Nanobody mutations against a bacterial BolA family transcriptional regulator

This site on a bacterial BolA family transcriptional regulator posed a problem of mixed chemistry. A largely nonpolar helical surface lay beside a histidine-rich region, and one nanobody had to suit both. Nothing was measured in the lab: structures and outcomes alike were computed predictions.

Target sequence, possibly one domain of the protein: MSLIDEYKNRIQSSLSPTFLEVVDGSASHRGHAGAQNAGPISHLGIRIKAEALQGLLPVAQHQKIYALFADELASGAIHALQIEVLSG

Starting nanobody: QVQLQESGGGLVQAGGSLRLSCAASGIIIQSLITAWYRQTPGKQRERIAIIMPGGIPFYVDSVKGRFTISRDDAKNTMYLQMNSLIPEDTAVYYCNLLSKSLSGDEEFWGRGTQVTVSS

Computed backbone of the complex, before any changes:
């Protein structure tokens, strides 16, 4: 099971999305000084649609997703995390 | 040009507190990923606390409960409140900004401020 698959499973277990795309963006961001010590996936992209996120303000939507990766964000294993919450 | 200036470092007894500041000029920090790192001689710089866009903070276990990262967007300044300091917290502390974009991310560092915790 890849690290991307593990991250997908983490999101699926918590938020039960109806659409989920998890992208390893590390290659397009190589060379950032802080990213030199990051884990195998330094830049993570998430596009997601889930009923649990409907009706929430954008900051609350992002909070729910960020919380799933709190340890990786704090340590810098994930250097940067980008989120797109889909509507409709 | 972007400049970051840390302040508030110094010598403190174990159990004491310090508040670090990082004033930014030439860039607005409100929508950026902002973080504090620390470094001891001979070791790699390590991230210890981060604020994601939207003001949400996360901490590594070694500082969780003792340090608080915060941001005052009106003053364009980031802070690190450091309580219950121990000698292992001795390091140079750096503020860090990351301008997010999948095609054009830029990363900025301060010059660092020394924190020394004596027993």
């Amino acid at each position: 099971m890849s690290l991307i698959d593990e991250y997908k499973n983490r999101i699926q277990s918590s938020l039960s999305p109806t659409f989920l795309e998890v992208v390893d963006g590390s290659a397009s961001h190589r060379g950032h000084a802080g990213a030199q010590n990051a884990g195998p996936i330094s830049h993570l992209g998430i596009r997601i649609k889930a009923e649990a996120l409907q009706g929430l303000l954008p900051v609350a939507q992002h909070q729910k997703i960020y919380a799933l990766f709190a340890d990786e964000l704090a340590s810098g294993a994930i250097h940067a995390l980008q989120i797109e919450v889909l509507s409709g | 040009q972007v400049q970051l200036q840390e302040s508030g470092g110094g010598l403190v007894q174990a159990g004491g507190s310090l508040r670090l500041s990082c004033a930014a000029s030439g860039i607005i920090i409100q929508s950026l990923i902002t973080a504090w790192y620390r470094q001891t001689p001979g070791k790699q710089r390590e991230r210890i606390a981060i604020i994601m866009p939207g003001g949400i903070p996360f901490y590594v276990d070694s500082v969780k409960g003792r340090f608080t990262i915060s941001r005052d967007d009106a003053k364009n300044t980031m802070y690190l409140q450091m309580n219950s300091l121990i000698p292992e917290d001795t390091a140079v502390y750096y503020c860090n900004l990351l301008s997010k974009s999948l095609s054009g991310d830029e990363e900025f560092w301060g010059r660092g401020t020394q924190v020394t915790v004596s027993s």

Numbering runs sequentially along each chain, without an antibody scheme. All mutations were in the binder. Each trial was built on and compared with the reference, the best design up to that point.

Trial 1 combined L98→D and L102→F in CDR3. L98 had rested against target H79 and A80, and L102 against target Q82. The pair ranked worse, and the complex could not be modelled reliably. Burying a carboxylate in place of L98 may have been costly, but the mutations were not separated.

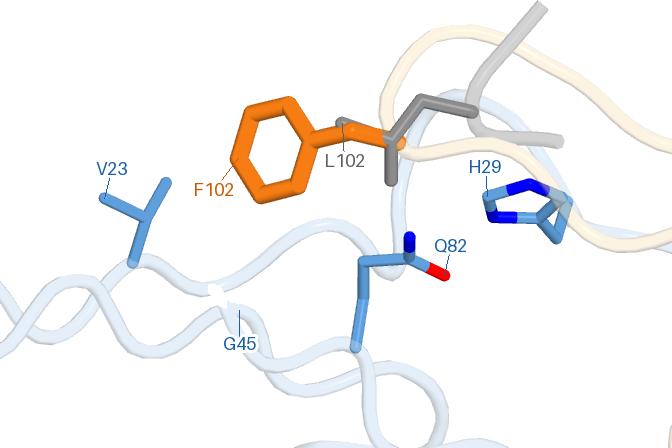
L102→F near target V23, H29, G45 and Q82, with the old side chain gray, the new one orange and the target blue. Only one of the repeated predictions is pictured each time, with dashes for its possible hydrogen bonds; the description keeps to bonds found in a majority of the models.

Trial 2 made F58→L in CDR2, where the ring had covered target Y66, A67, A70, L73 and A74. The ranking barely moved, and the reference stayed. Leucine kept A70, L73 and A74, while binder I56 lost target Y66 and binder L102 gained target H43. A smaller nonpolar group apparently sufficed on this helical patch.

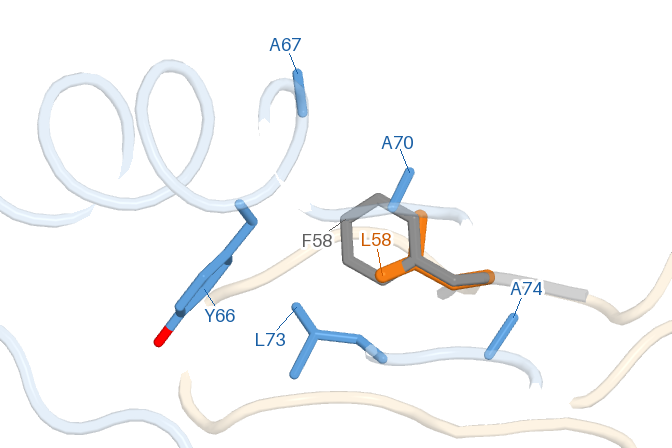
F58→L with target Y66, A67, A70, L73 and A74.

Trial 3 paired I50→M in CDR2 with E107→Q in CDR3. I50 had grazed target L73 and A74, and E107 had hydrogen-bonded to target H79 and the G34 backbone. The calculation disfavored the variant and left its placement uncertain. A neutral amide may be a poorer acceptor there than a carboxylate, though the methionine could also have been responsible.

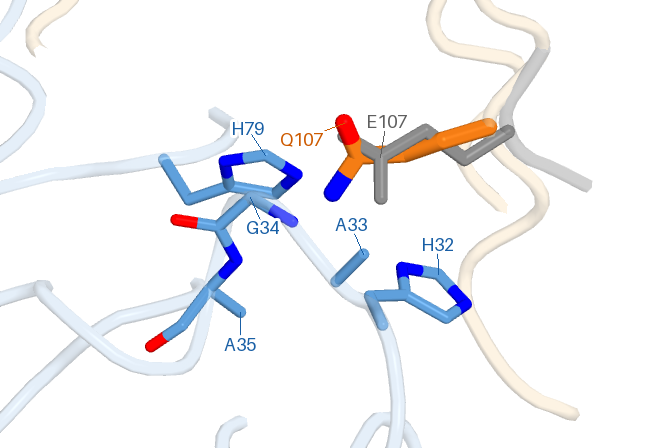
E107→Q laid onto the reference pose, with target H32, A33, G34, A35 and H79.

In trial 4, P53→M changed a CDR2 residue at the edge of target Y66, and D105→L changed a CDR3 residue hydrogen-bonded to target H29. This ranked worse, with no dependable binding geometry. Leucine's side chain cannot hydrogen-bond to a histidine, which offered one possible explanation.

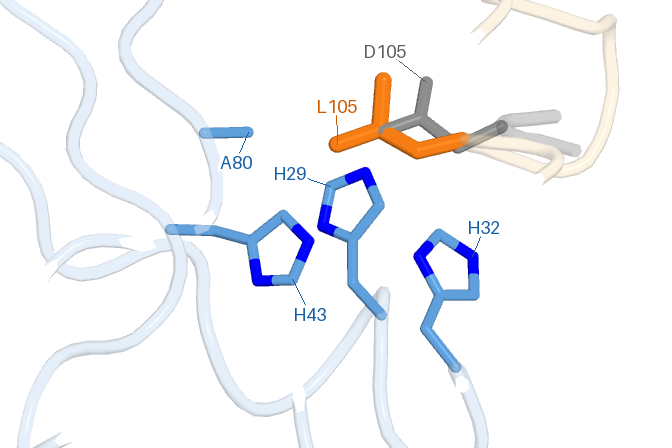
D105→L laid onto the reference pose, with target H29, H32, H43 and A80.

Trial 5 tested F58→R alone, replacing the ring that lay across the target helix from Y66 to A74. It was disfavored by the calculation, and no clear docking emerged. The alanines and leucine of that patch probably offered too little to compensate a buried charge.

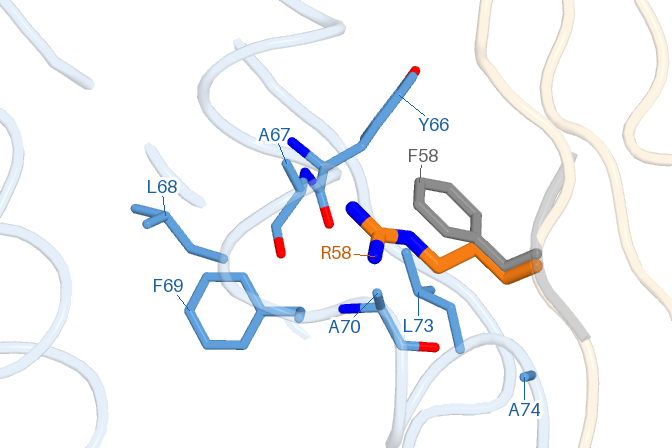
F58→R laid onto the reference pose, with target Y66 through A70, L73 and A74.

Trial 6 introduced I50→L and F58→Y, at CDR2 positions that both reached target L73 and A74. The design ranked worse and had no trustworthy pose. An unpaired tyrosine hydroxyl or the altered branching at position 50 might each have spoiled the fit.

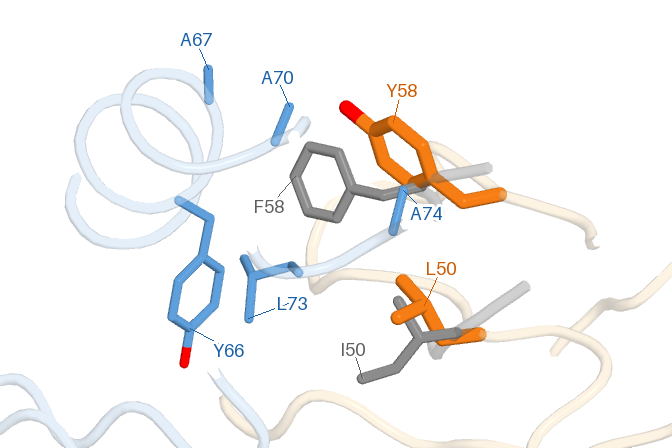
F58→Y and I50→L with target Y66, A67, A70, L73 and A74.

Trial 7 made L102→I, exchanging the leucine against target Q82 for its isomer. The calculation was indifferent, so the reference was kept. I102 hydrogen-bonded through its backbone to target H29 and Q82, bonds that need no particular side chain.

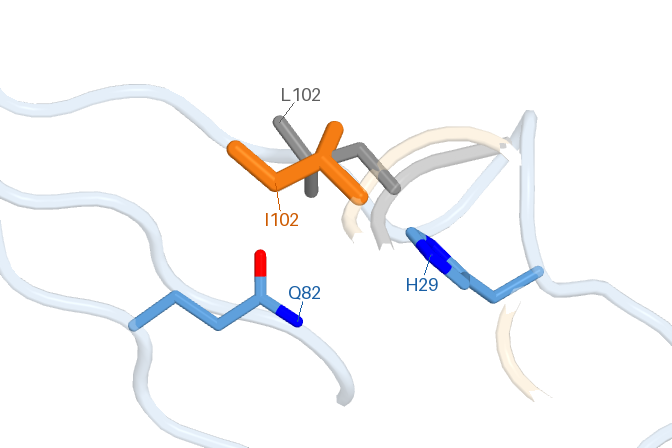
L102→I with target H29 and Q82.

Trial 8 combined P53→R with K100→D in CDR3. The proline had only brushed target Y66, and the lysine target Q82. The calculation favored the pair, which became the reference. R53 lay against Y66, while D100 stayed at the margin of target L81 and Q82. Binder L102 gained target H43, and binder D105 and E107 reached target H32. Binder R47 lost a hydrogen bond to target H79, and binder F58 lost target A67. Arginine's long side chain may have suited the tyrosine ring, or the charge reversal may have resettled CDR3.

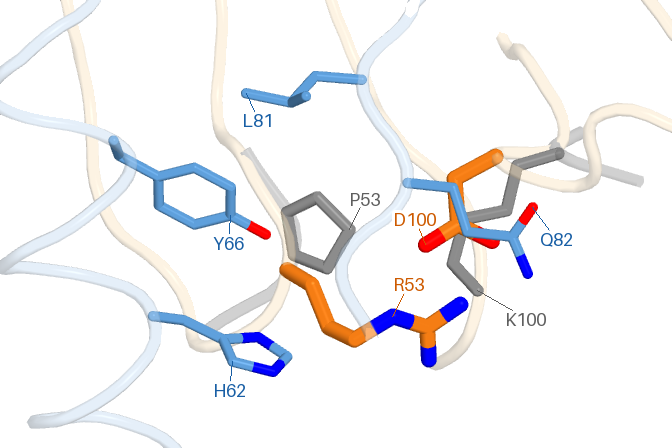
P53→R and K100→D with target H62, Y66, L81 and Q82.

Trial 9 tried F58→W and L102→H. F58 had covered target Y66, A70, L73 and A74. L102 had lain against target H29, H43, L44, G45 and Q82, with backbone hydrogen bonds to S28, H29 and Q82. The variant ranked far worse and could not be placed with confidence. Tryptophan may have been too bulky, or histidine too polar.

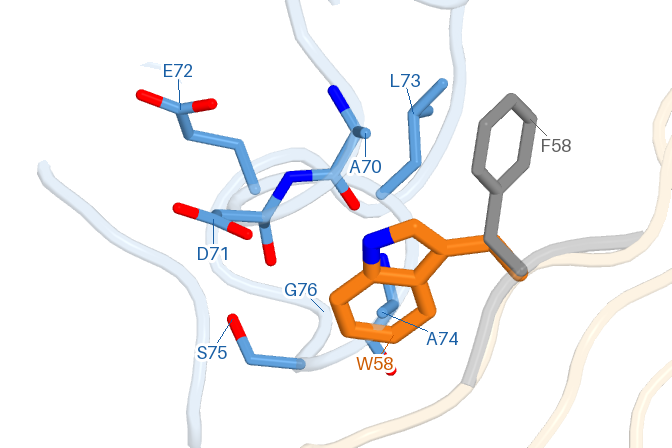
F58→W laid onto the reference pose, with target A70 through G76.

Trial 10 made L102→F alone, in the same niche beside the target's strands. The ranking was essentially level, and the mutation was not kept. The ring met target G25, H43, L44, G45 and Q82, and the backbone bonds to H29 and Q82 survived, though binder D105 and E107 lost target H32. The niche seemed to accept a larger nonpolar group, hinting that L98→D had been the liability in trial 1, albeit on a different background.

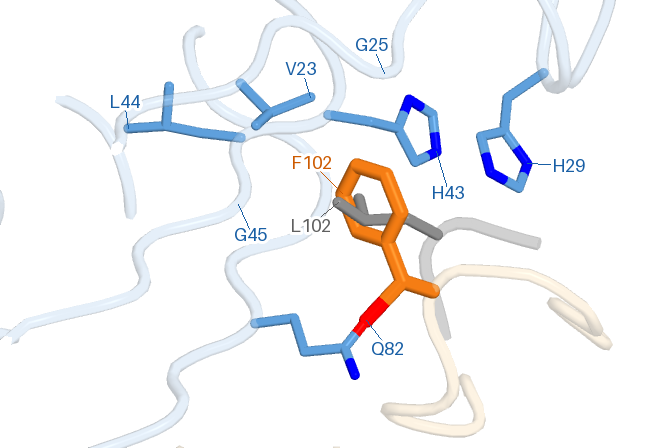
L102→F with target V23, G25, H29, H43, L44, G45 and Q82.

Trial 11 joined I50→T, at the fringe of target L73 and A74, with G104→P in CDR3, where the glycine backbone had hydrogen-bonded to target H29. Both together were strongly disfavored, leaving the complex ill-defined. Proline lacks a backbone NH and restricts a loop's shape, so it was a plausible cause, but the threonine could not be excluded.

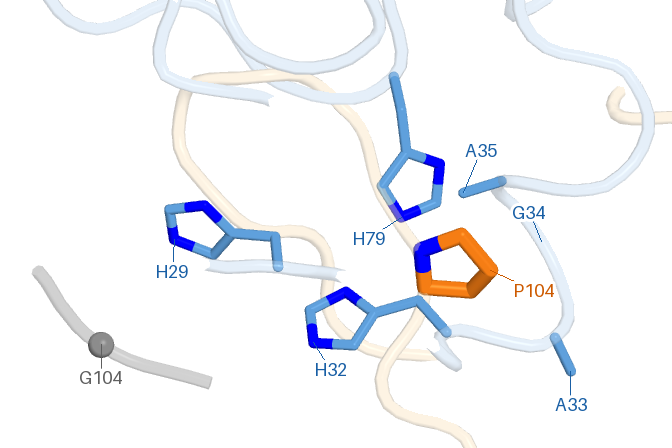
G104→P laid onto the reference pose, with target H29, H32, A33, G34, A35 and H79.

Trial 12 made L102→H and S103→N in CDR3. The leucine had filled the niche by target H43 and Q82, and the serine had skimmed target H29. The result ranked far worse, without a reliable pose. Both variants carrying binder H102 had now fallen sharply, suggesting that the niche preferred nonpolar side chains, although neither isolated it.

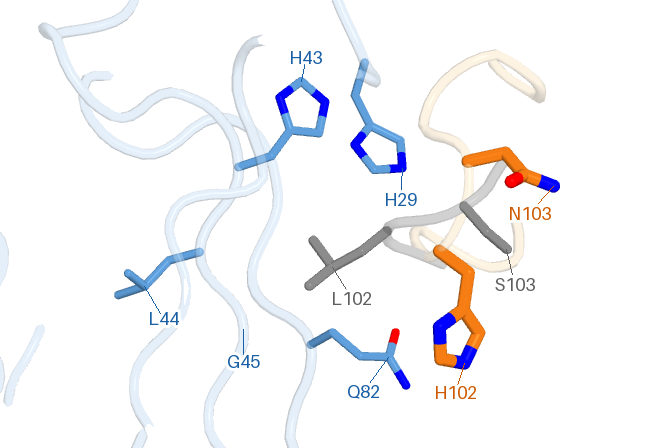
L102→H and S103→N with target H29, H43, L44, G45 and Q82.

Trial 13 paired F58→L with S101→D in CDR3. F58 had spanned target Y66 to A74, and the S101 backbone had hydrogen-bonded to target H29. This ranked better and was carried forward. L58 held A70, L73 and A74, while D101 made only glancing contact with target H29 and Q82. Binder R47 gained target A74 and recovered its bond to H79, and binder D105 lost its bond to target H32. Since F58→L had been neutral earlier, added negative charge near the histidines may have helped, but S101→D was never tested alone.

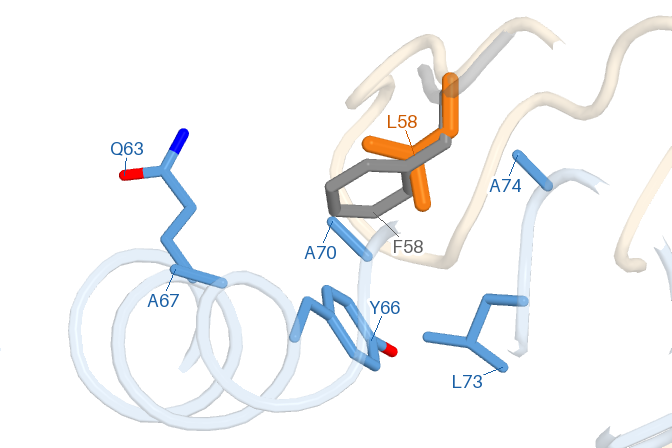
F58→L with target Q63, Y66, A67, A70, L73 and A74.

Trial 14 combined Q30→S, at a CDR1 position with no lasting target contact, and D105→P, at the aspartate bonded to target H29. The calculation strongly disfavored it and settled on no clear arrangement. Losing the carboxylate and stiffening CDR3 seemed the likelier cause, though an indirect effect from CDR1 remained possible.

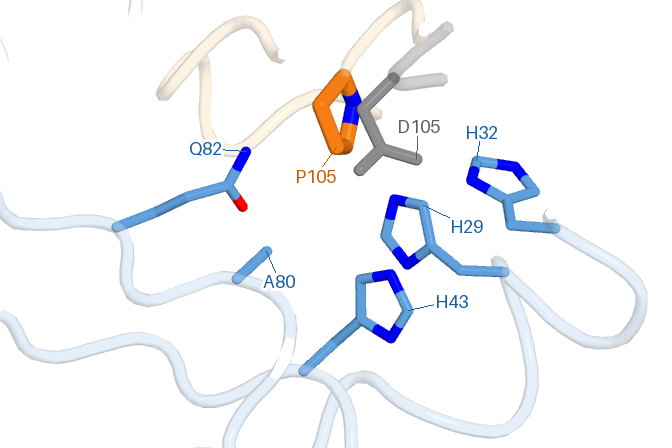
D105→P with target H29, H32, H43, A80 and Q82.

Trial 15 changed that same partner of target H29 by itself, with D105→T. It ranked worse. Threonine still hydrogen-bonded to H29 and also reached target H32, while binder R47 lost target A74. A hydrogen bond alone was apparently not enough, so aspartate's charge or shape may have mattered.

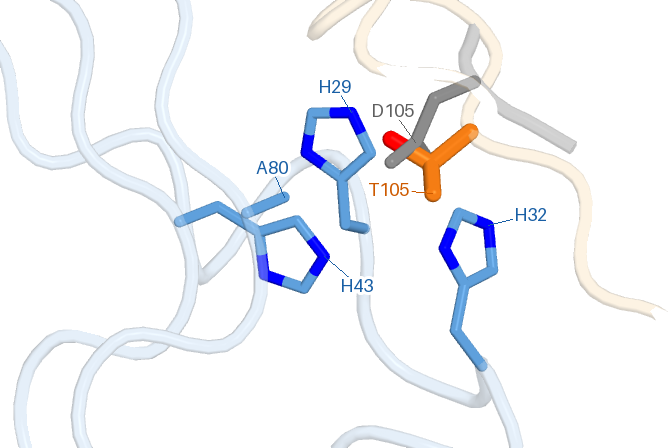
D105→T with target H29, H32, H43 and A80.

Trial 16 made L32→Y in CDR1, where the leucine had no persistent contact with the target. The design ranked far better and became the reference. The tyrosine had no such contact either. The binder's G104 backbone gained a hydrogen bond to target H29, and binder D105 no longer rested on H29. These contacts did not explain so large a gain, though tyrosine may have steadied the binder's own loops.

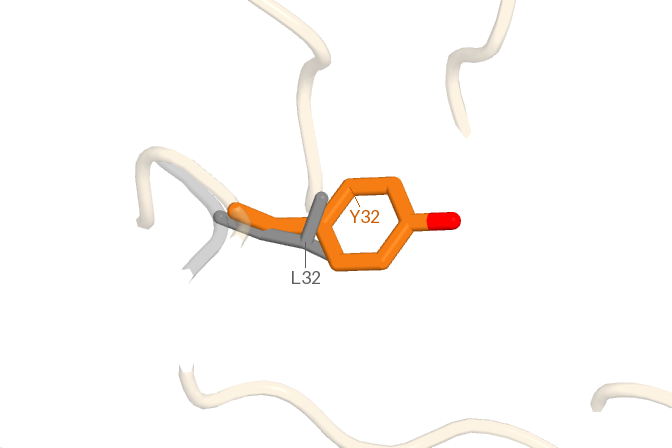
L32→Y, with no target residue close enough to be drawn.

Trial 17 introduced R53→T and L58→F in CDR2. R53 had lain against target Y66 and bonded to it through the backbone, and L58 had covered target A70, L73 and A74. The pair was heavily disfavored. T53 still touched Y66 but lacked the hydrogen bond, and F58 gained Y66 while losing L73. Phenylalanine and leucine had ranked alike before, so suspicion fell on the loss of arginine, without proof.

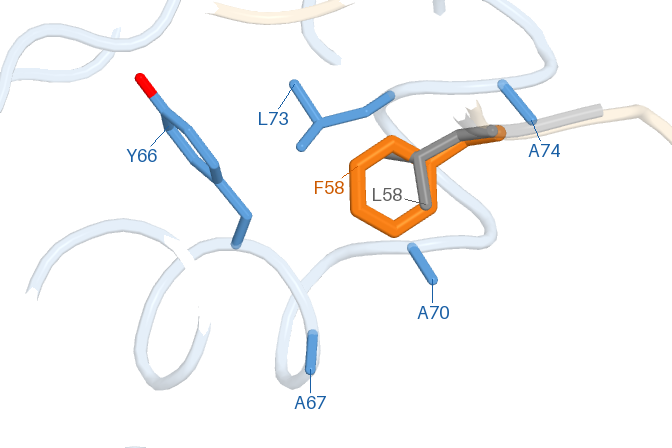
L58→F with target Y66, A67, A70, L73 and A74.

Trial 18 tested D105→P alone, with the aspartate now resting on target H32 and hydrogen-bonded to it. The variant ranked worse. Proline touched target H29 instead, and binder G104 lost its backbone bond to H29. As with the other replacements at 105, the result fitted a preference for a carboxylate beside the histidines.

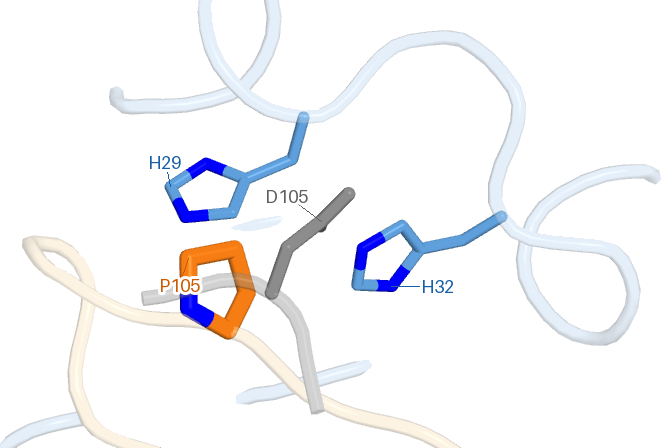
D105→P with target H29 and H32.

The best design came from trial 16 and carried L32→Y, P53→R, F58→L, K100→D and S101→D. It ranked far better than the start, with a confidently predicted interface.

Final nanobody: QVQLQESGGGLVQAGGSLRLSCAASGIIIQSYITAWYRQTPGKQRERIAIIMRGGIPLYVDSVKGRFTISRDDAKNTMYLQMNSLIPEDTAVYYCNLLSDDLSGDEEFWGRGTQVTVSS

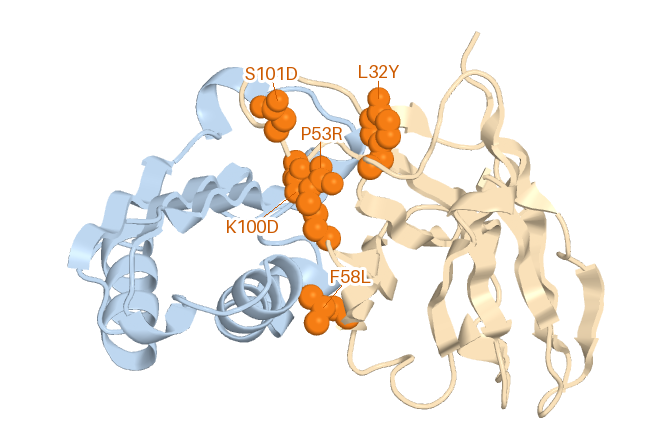
The final complex, with the target pale blue, the binder pale orange and the side chains that differ from the start as orange spheres.

On the target's helical surface, the predictions favored nonpolar cover from binder M52, I56, V60 and a leucine or phenylalanine at 58. Arginine at 58 was disfavored, as were pairs containing tyrosine or tryptophan there. Binder R53, against target Y66, belonged to a favored pair. Framework R47 bonded to target H79 and the backbone of L73, I78 and H79, but was never varied.

Around the target's histidines, the predictions favored an acidic CDR3, with D105 most directly supported and E107, D100 and D101 supported only through paired mutations. Binder position 102 accepted leucine, isoleucine or phenylalanine, and binder L98 provided nonpolar contact with target H79 and A80. The calculations argued against replacing D105 and, less directly, against aspartate at 98, histidine at 102, proline at 104 and changes to I50. They also strongly favored tyrosine at binder position 32, although it made no lasting contact with the target.